A nanobody against a DUF7716 domain

A protein surface rich in carboxylates is difficult to recognize. Aspartate and glutamate are well solvated, and a binder that displaces their water must supply suitably placed partners in return, while also fitting the nonpolar groups between them. This was the problem posed by the DUF7716 domain-containing protein of Pseudomonas xanthosomatis, where the site combined acidic and aromatic side chains on helices, strands and loops. All structures and outcomes described here were computed predictions, and none was measured in a laboratory.

The target sequence was: MPEFTRISLREALTNVETLDGDHSLYLPQNIALWTAHCLAIVEDPDAFEDYDAWDNPCEMAAIGYRYVLQCDDLISISEHLRETHPAPTYEQLFEAFIFYFENDAFI

The starting nanobody was: QVQLVESGGGLVQPGGSLRLSCAASRSIADMRRTGWYRQAPGKERESVASHFRDGYINYADSVKGRFTISRDNAKNTVYLQMNSLKPEDTAVYYCTTRAPRSARRSWGQGTQVTVSS

Computed backbone of the complex, before any changes:
């Protein structure tokens, strides 16, 4: 298996400015596992050659992960939230992240 | 996958303006995000402007107040109006779009913008 960059979901959402905006975020397919400690994979989507019928990279699907969002989306979610919450908590960031993921809209 | 074709690039003097267009092969109204990235020689690609499905718009700090993104859903076209251009805006500009829940991005071929003093 290629070695992938892994960071906790907490780190990804609280430190979005450290992420390469062209990279994508991958998480376990089971959304119940998306806890603060959950290890997210951050990787350039152009590094993947094969995609499955659900438009996930086959390498991610093979380890039980799925595409979630582009890192530039995470940066934008944080920027939008900070317009009303200048020092957001992790819980507020996670809520905004889930809302965007589920609704294709900002909270 | 959407095919994207950029146009409107060229050579312009500092302080000048250009309007970039990006024609999509199908509807962009349902795309999660449509926007513009740029890449200068020897630099990493960076986001310039994004138009989100819900109407939210985001700009890079370096272009705020000078660049305006817009879209015309009837024409499946996204625009980038670039005013007060500076030499540091010199780059290849790429149009991109992303469907909801898709790991794949659609990219145009790029259009060169050169701001020469």
């Amino acid at each position: 298996m290629p070695e992938f960059t892994r960071i906790s979901l907490r780190e990804a959402l609280t430190n979005v400015e450290t992420l390469d905006g062209d990279h994508s975020l991958y998480l376990p397919q089971n959304i119940a596992l998306w806890t603060a400690h959950c290890l997210a994979i951050v990787e350039d989507p152009d590094a993947f050659e094969d995609y499955d019928a659900w438009d996930n990279p086959c390498e991610m699907a093979a380890i039980g992960y799925r595409y979630v969002l582009q890192c530039d989306d995470l940066i934008s979610i944080s920027e939008h939230l900070r317009e009303t919450h200048p020092a957001p908590t992790y819980e507020q960031l996670f809520e905004a992240f889930i809302f965007y993921f589920e609704n294709d809209a900002f909270i | 996958q959407v095919q994207l074709v950029e146009s409107g690039g060229g050579l312009v003097q500092p302080g000048g303006s250009l309007r970039l267009s990006c024609a999509a092969s199908r509807s962009i109204a349902d795309m999660r995000r449509t926007g513009w990235y740029r890449q200068a020689p020897g630099k990493e690609r960076e986001s310039v402007a994004s138009h989100f499905r819900d109407g939210y718009i985001n700009y890079a700090d370096s272009v705020k107040g000078r660049f305006t993104i817009s879209r015309d859903n009837a024409k499946n076209t996204v625009y980038l109006q670039m005013n007060s251009l500076k030499p540091e805006d010199t780059a290849v500009y790429y149009c991109t779009t992303r469907a909801p829940r898709s790991a794949r991005r659609s990219w145009g071929q790029g259009t060169q913008v050169t701001v020469s003093s």

Residues were numbered sequentially along each chain, without an antibody numbering scheme. The nanobody met the target mainly through its three binding loops, CDR1, CDR2 and CDR3. Each round was compared with the parent sequence, the best design up to that point.

The first round, R105L in CDR3, was predicted to be harmful. The binder's Arg105 had lain against target Asp22 and Gln70, forming a salt bridge with Asp22 and a hydrogen bond to its backbone. Leucine could supply neither polar interaction, but the variant had no reliable binding arrangement, so the cause remained uncertain.

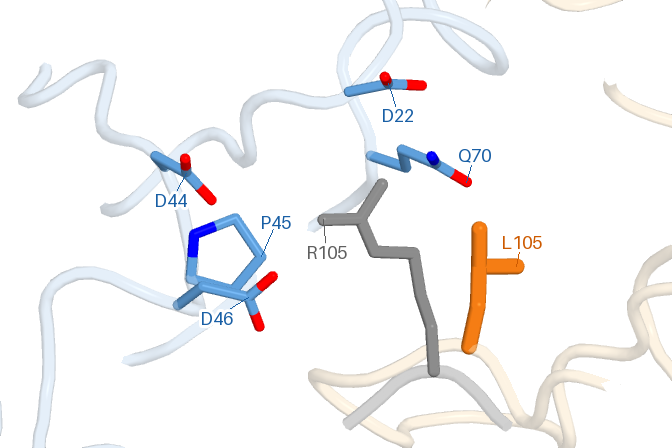
R105L is shown near target Asp22 and Gln70, with the old side chain gray, the new one orange and target residues blue. The close-ups each come from a single predicted structure, whose polar contacts are dashed; the description keeps to bonds found in a majority of the models.

In round two, R101K was predicted to be harmless. Arg101, also in the binder's CDR3, had only grazed target Arg66, Tyr67, Phe101 and Glu102. Lysine kept the charge and found no lasting partner, while binder Ala103 gained contact with target Asp55. With no advantage, the substitution was not retained.

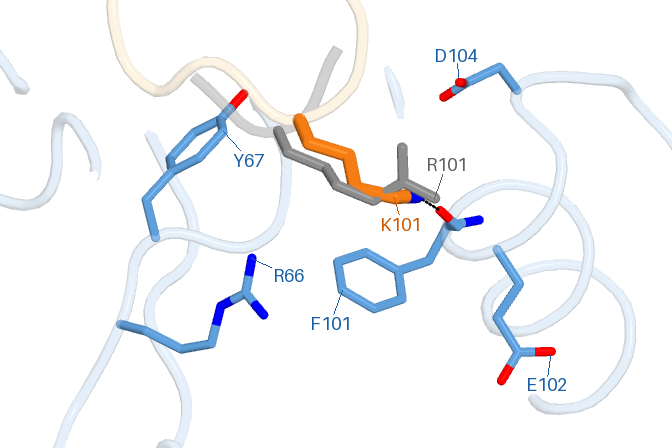
R101K is shown with target Arg66, Tyr67, Phe101 and Glu102.

Round three brought Y56R in CDR2, which was expected to hurt. The binder's Tyr56 had rested against target His80 and Phe106 and hydrogen-bonded to Glu83. Arginine might in principle have paired with that glutamate, yet no dependable complex emerged. The flat aromatic ring probably mattered more here than an added charge.

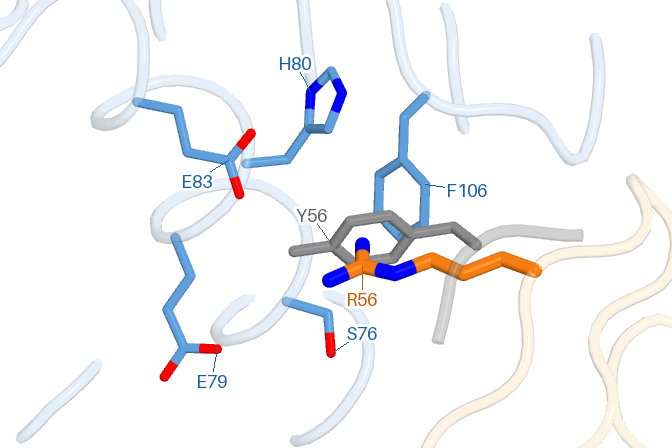
Y56R is shown with target His80, Glu83 and Phe106.

R33Y, the CDR1 substitution of round four, was predicted to be harmful. The binder's Arg33 had lain against target Asp72 and formed salt bridges with both Asp72 and Asp73. The tyrosine variant could not be placed with confidence, plausibly because a neutral ring compensated poorly for the neighboring negative charges.

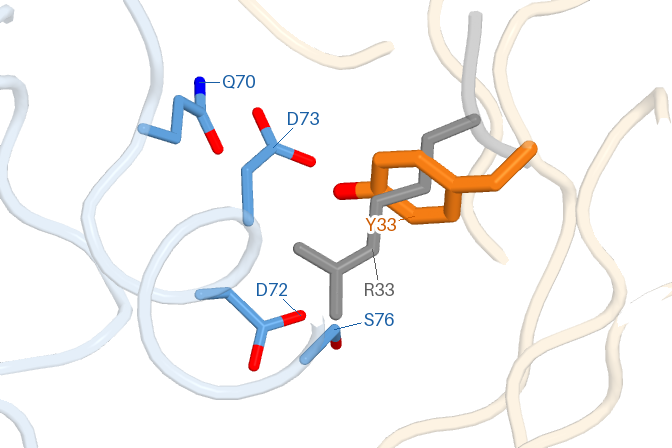
R33Y is shown with target Gln70, Asp72 and Asp73.

Round five combined Y56I with R105H, and the pair was expected to hurt. Isoleucine lacked the ring and hydroxyl that had met target His80, Phe106 and Glu83, while histidine, short and mostly neutral, was an unlikely ionic partner for target Asp22. The modelled complex was unreliable, and neither substitution could be singled out.

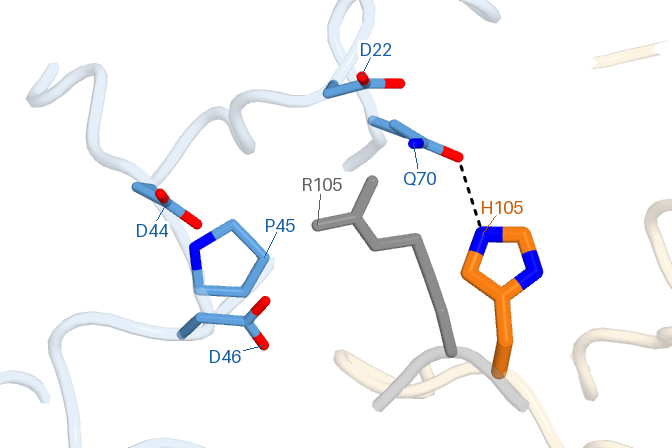
R105H is shown with target Asp22, Pro45 and Gln70.

Together, R32K and R101Y in round six were predicted to be harmless. In CDR1, the binder's Arg32 had contacted target Leu69 and Tyr100, hydrogen-bonded to the Phe101 backbone and paired with Asp104. Lysine preserved the Tyr100 contact and the salt bridge and lay against Asp104, while the new tyrosine merely brushed target Trp54. Nearby, binder Ala103 gained contacts with target Trp54 and Asp55, and binder Arg104 paired with target Asp46. Gains and losses apparently balanced, and the parent sequence stayed.

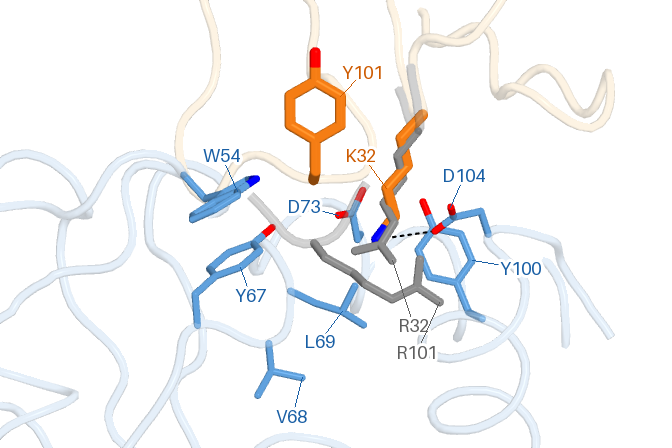
R32K and R101Y are shown with target Trp54, Leu69, Tyr100 and Asp104.

The outcome predicted for Y56R with R98P, in round seven, was harmful. In CDR3, the binder's Arg98 had hydrogen-bonded to target Tyr67 and Gln70. Proline could donate no hydrogen bond and would restrict the backbone. No convincing complex was found, but Y56R had done the same alone, so the effect of proline was unresolved.

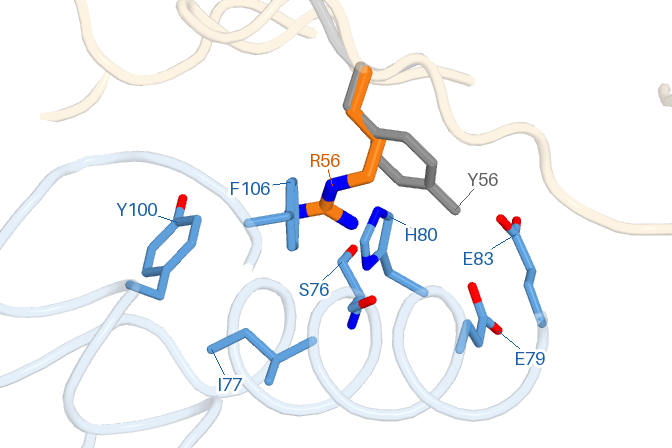
Y56R is shown with target His80, Glu83 and Phe106, the variant laid onto the earlier design's pose.

In round eight, R105I was predicted to be harmless. Isoleucine gave up the interactions with target Asp22 and scarcely reached Gln70, while binder Asn58 gained a hydrogen bond to target Ser76. The Asp22 salt bridge therefore seemed dispensable, and the contacts did not explain why isoleucine was tolerated when its isomer leucine was not. The parent sequence was kept.

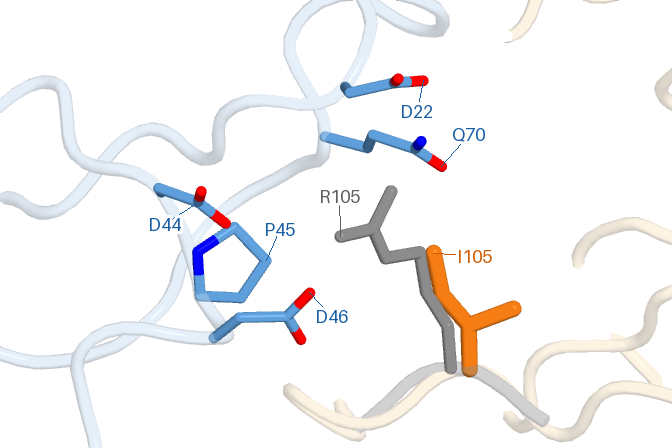
R105I is shown with target Asp22 and Gln70.

P100F and R105Y, paired in round nine, were expected to hurt. The binder's Pro100 had sat against target Asp104 and may have helped to shape CDR3. The substitutions put bulky rings into that loop and removed the charge facing target Asp22. No trustworthy arrangement resulted, and either could have been responsible.

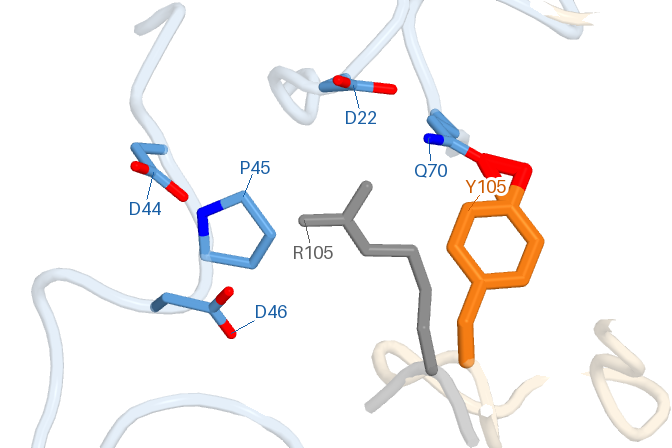
R105Y is shown with target Asp22, Pro45 and Gln70.

Round ten altered CDR2 with D54E and Y56N, a combination predicted to be harmful. The binder's Asp54 had touched target Ala105 and hydrogen-bonded to the backbone of Phe106. Glutamate lengthened that side chain, and asparagine removed the ring beside target His80 and Phe106. The complex became uncertain, a result consistent with a need for Tyr56 but not separable from the effect of D54E.

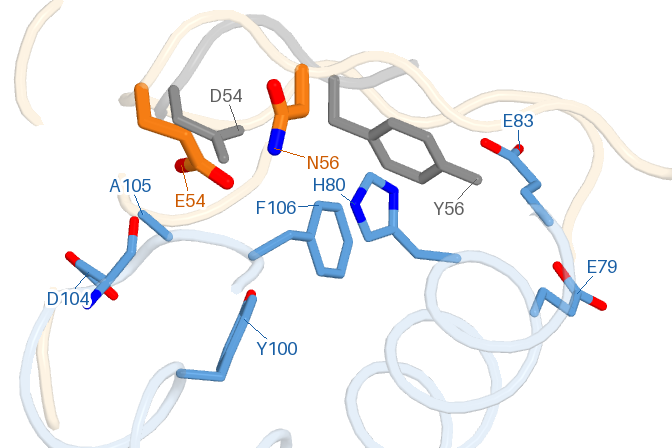
D54E and Y56N are shown with target His80, Glu83, Ala105 and Phe106.

R101F, in round eleven, was expected neither to help nor to hurt. The binder's Arg101 had been peripheral, only skimming the target around Tyr67 and Phe101, which fitted its tolerance of replacement. The phenylalanine variant could not be positioned reliably, however, so its contacts were unknown. It was not carried forward.

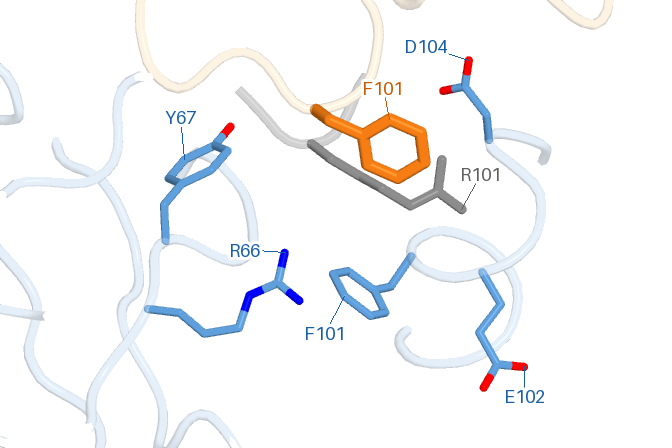
R101F is shown with target Arg66, Tyr67, Phe101 and Glu102.

For R104P in round twelve, the prediction was harmful. The binder's Arg104, in CDR3, had lain along target Tyr51 and formed a salt bridge with Asp55. Proline removed the long side chain and its charge while constraining the loop, and any of these changes might explain why no clear binding arrangement remained.

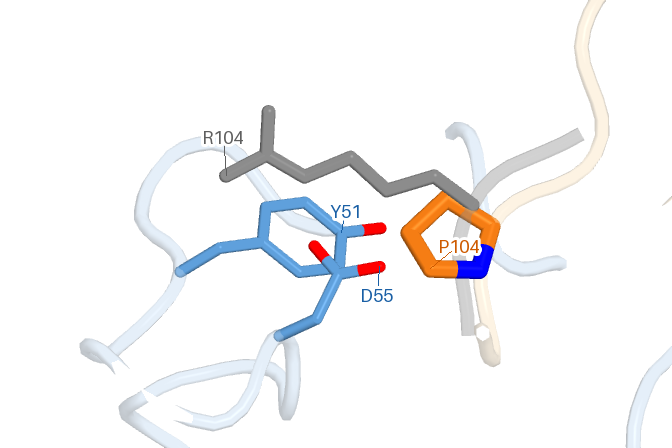
R104P is shown with target Tyr51 and Asp55, the variant laid onto the earlier design's pose.

Round thirteen introduced N58R in CDR2, and it was expected to help. The binder's Asn58 had hydrogen-bonded to target Glu79. Arginine formed salt bridges with both Asp72 and Glu79, lay across Ile75 and Ser76, and hydrogen-bonded to Ser76. Its length and charge appeared well suited to acids spaced along one face of a helix. Binder Tyr37, in the framework, lost its hydrogen bond to target Asp72, while binder Arg101 engaged target Phe101. This variant became the parent sequence.

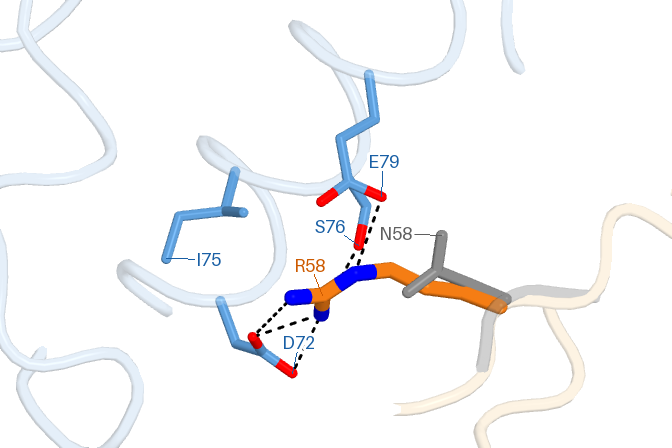
N58R is shown with target Asp72, Ile75, Ser76 and Glu79.

A103W, made in CDR3 in round fourteen, was predicted to be harmful. The binder's Ala103 had touched target Tyr67 and bonded through its backbone to Asp55. Tryptophan reached target Pro45, Tyr51, Tyr67 and Gln70 and hydrogen-bonded to the Asp55 backbone. Elsewhere, target Asp73 exchanged binder Arg33 for Arg98, and binder Arg32 and Tyr37 lost hydrogen bonds to the target's Phe101 backbone and Gln70, respectively. The larger ring may have fitted locally at the expense of the surrounding interface.

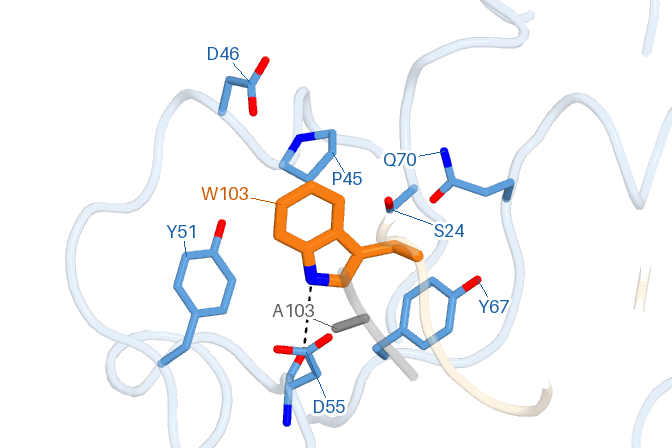
A103W is shown with target Pro45, Tyr51, Asp55, Tyr67 and Gln70.

In round fifteen, F52Y was expected to help greatly. The binder's Phe52, in CDR2, had nestled against target Ser76, Tyr100 and Phe106. Tyrosine kept those contacts and added hydrogen bonds to Asp73 and Ser76, so the hydroxyl probably satisfied polar groups at the edge of an existing aromatic fit. Binder Tyr56 also reached target Ser76, although binder Arg104 lost some contact with target Asp55. F52Y joined N58R in the parent sequence.

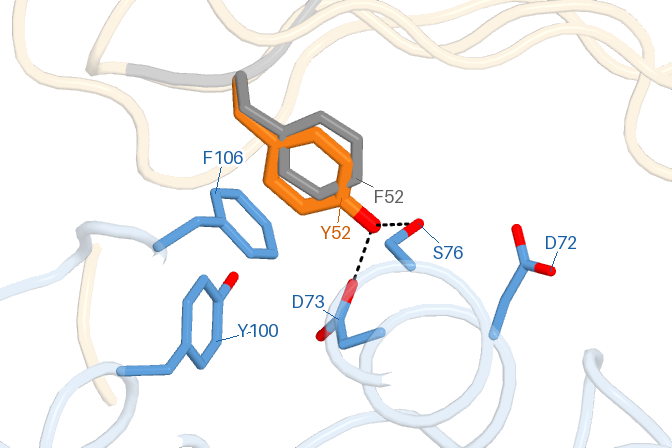
F52Y is shown with target Asp73, Ser76, Tyr100 and Phe106.

Round sixteen placed A103W on this new parent sequence, where it was expected to hurt. Alanine had touched only target Tyr67, whereas tryptophan also covered Pro45, Tyr51 and Asp55. Binder Arg98 gained a salt bridge with target Asp73 but lost its hydrogen bond to Tyr67. The binder's framework Arg45 parted from target Asp22, and binder Tyr56 from target Ser76. Broader local contact again seemed to carry a cost elsewhere, and the variant was set aside.

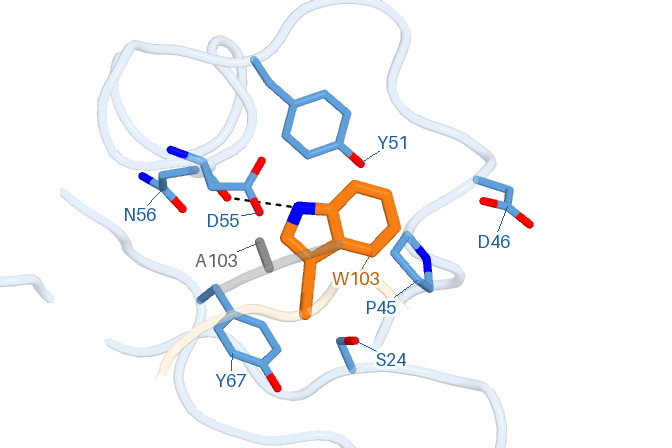
A103W is shown with target Pro45, Tyr51, Asp55 and Tyr67.

Round seventeen joined R32Q to A103W, and the combination was predicted to be helpful. The binder's Arg32 had touched target Tyr100 and paired with Asp104. Glutamine instead hydrogen-bonded to Tyr100 and to the Asp104 backbone, while tryptophan lay against target Pro45, Tyr51, Tyr67 and Gln70. Binder Tyr56 gained a hydrogen bond to the target's His80 backbone, and Arg98 again replaced Arg33 at target Asp73. Because this variant differed from the preceding one only by R32Q, glutamine made the difference when tryptophan was present, perhaps because its shorter side chain accommodated a shifted interface. R32Q was never tried alone, so the value of tryptophan itself remained unknown. Both substitutions were kept.

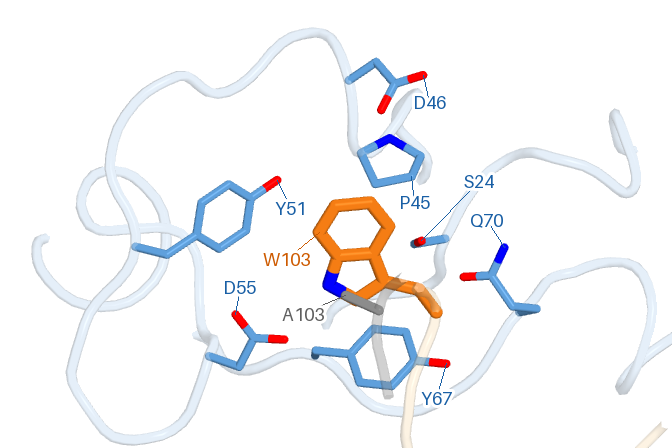
A103W is shown with target Pro45, Tyr51, Tyr67 and Gln70, the old binder laid onto the new pose.

The best design carried R32Q, F52Y, N58R and A103W. It was predicted to be a large improvement on the starting nanobody, with a confidently modelled interface.

Its sequence was: QVQLVESGGGLVQPGGSLRLSCAASRSIADMQRTGWYRQAPGKERESVASHYRDGYIRYADSVKGRFTISRDNAKNTVYLQMNSLKPEDTAVYYCTTRAPRSWRRSWGQGTQVTVSS

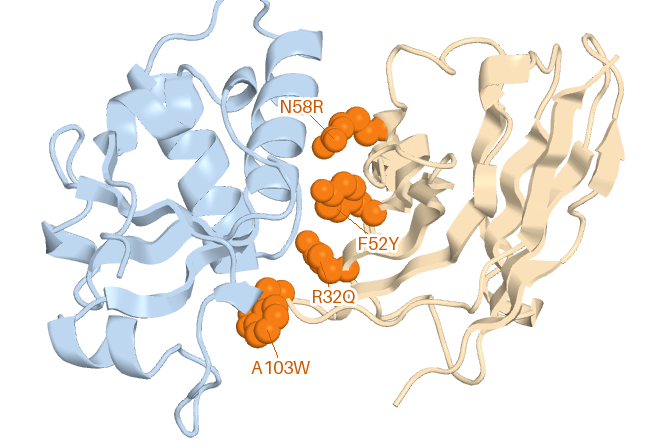
The whole final complex is shown with the target pale blue, the binder pale orange and the side chains that differ from the start as orange spheres.

The predictions favored a binder that combined aromatic packing with well-placed polar groups, above all in CDR2. Binder position 52 was best served by tyrosine, with its ring against target Tyr100 and Phe106 and its hydroxyl toward Asp73 and Ser76. Position 56 also favored tyrosine, beside target His80 and Phe106. Long, positive side chains suited binder position 58, between target Asp72 and Glu79, position 33 at Asp72, and position 104 at Asp55. Binder Asp54 and Arg98 kept contacts throughout the accepted changes but were never tested alone. Tryptophan at binder position 103 was favored only alongside glutamine at 32.

Binder position 101 tolerated several side chains in the starting design, and position 105 accepted isoleucine but not leucine. The predictions argued against tyrosine at 33, proline at 104, and tryptophan at 103 with arginine still at 32. They also argued against trading the ring at 56 for arginine: even on this acidic surface, positive charge was favored only at particular positions.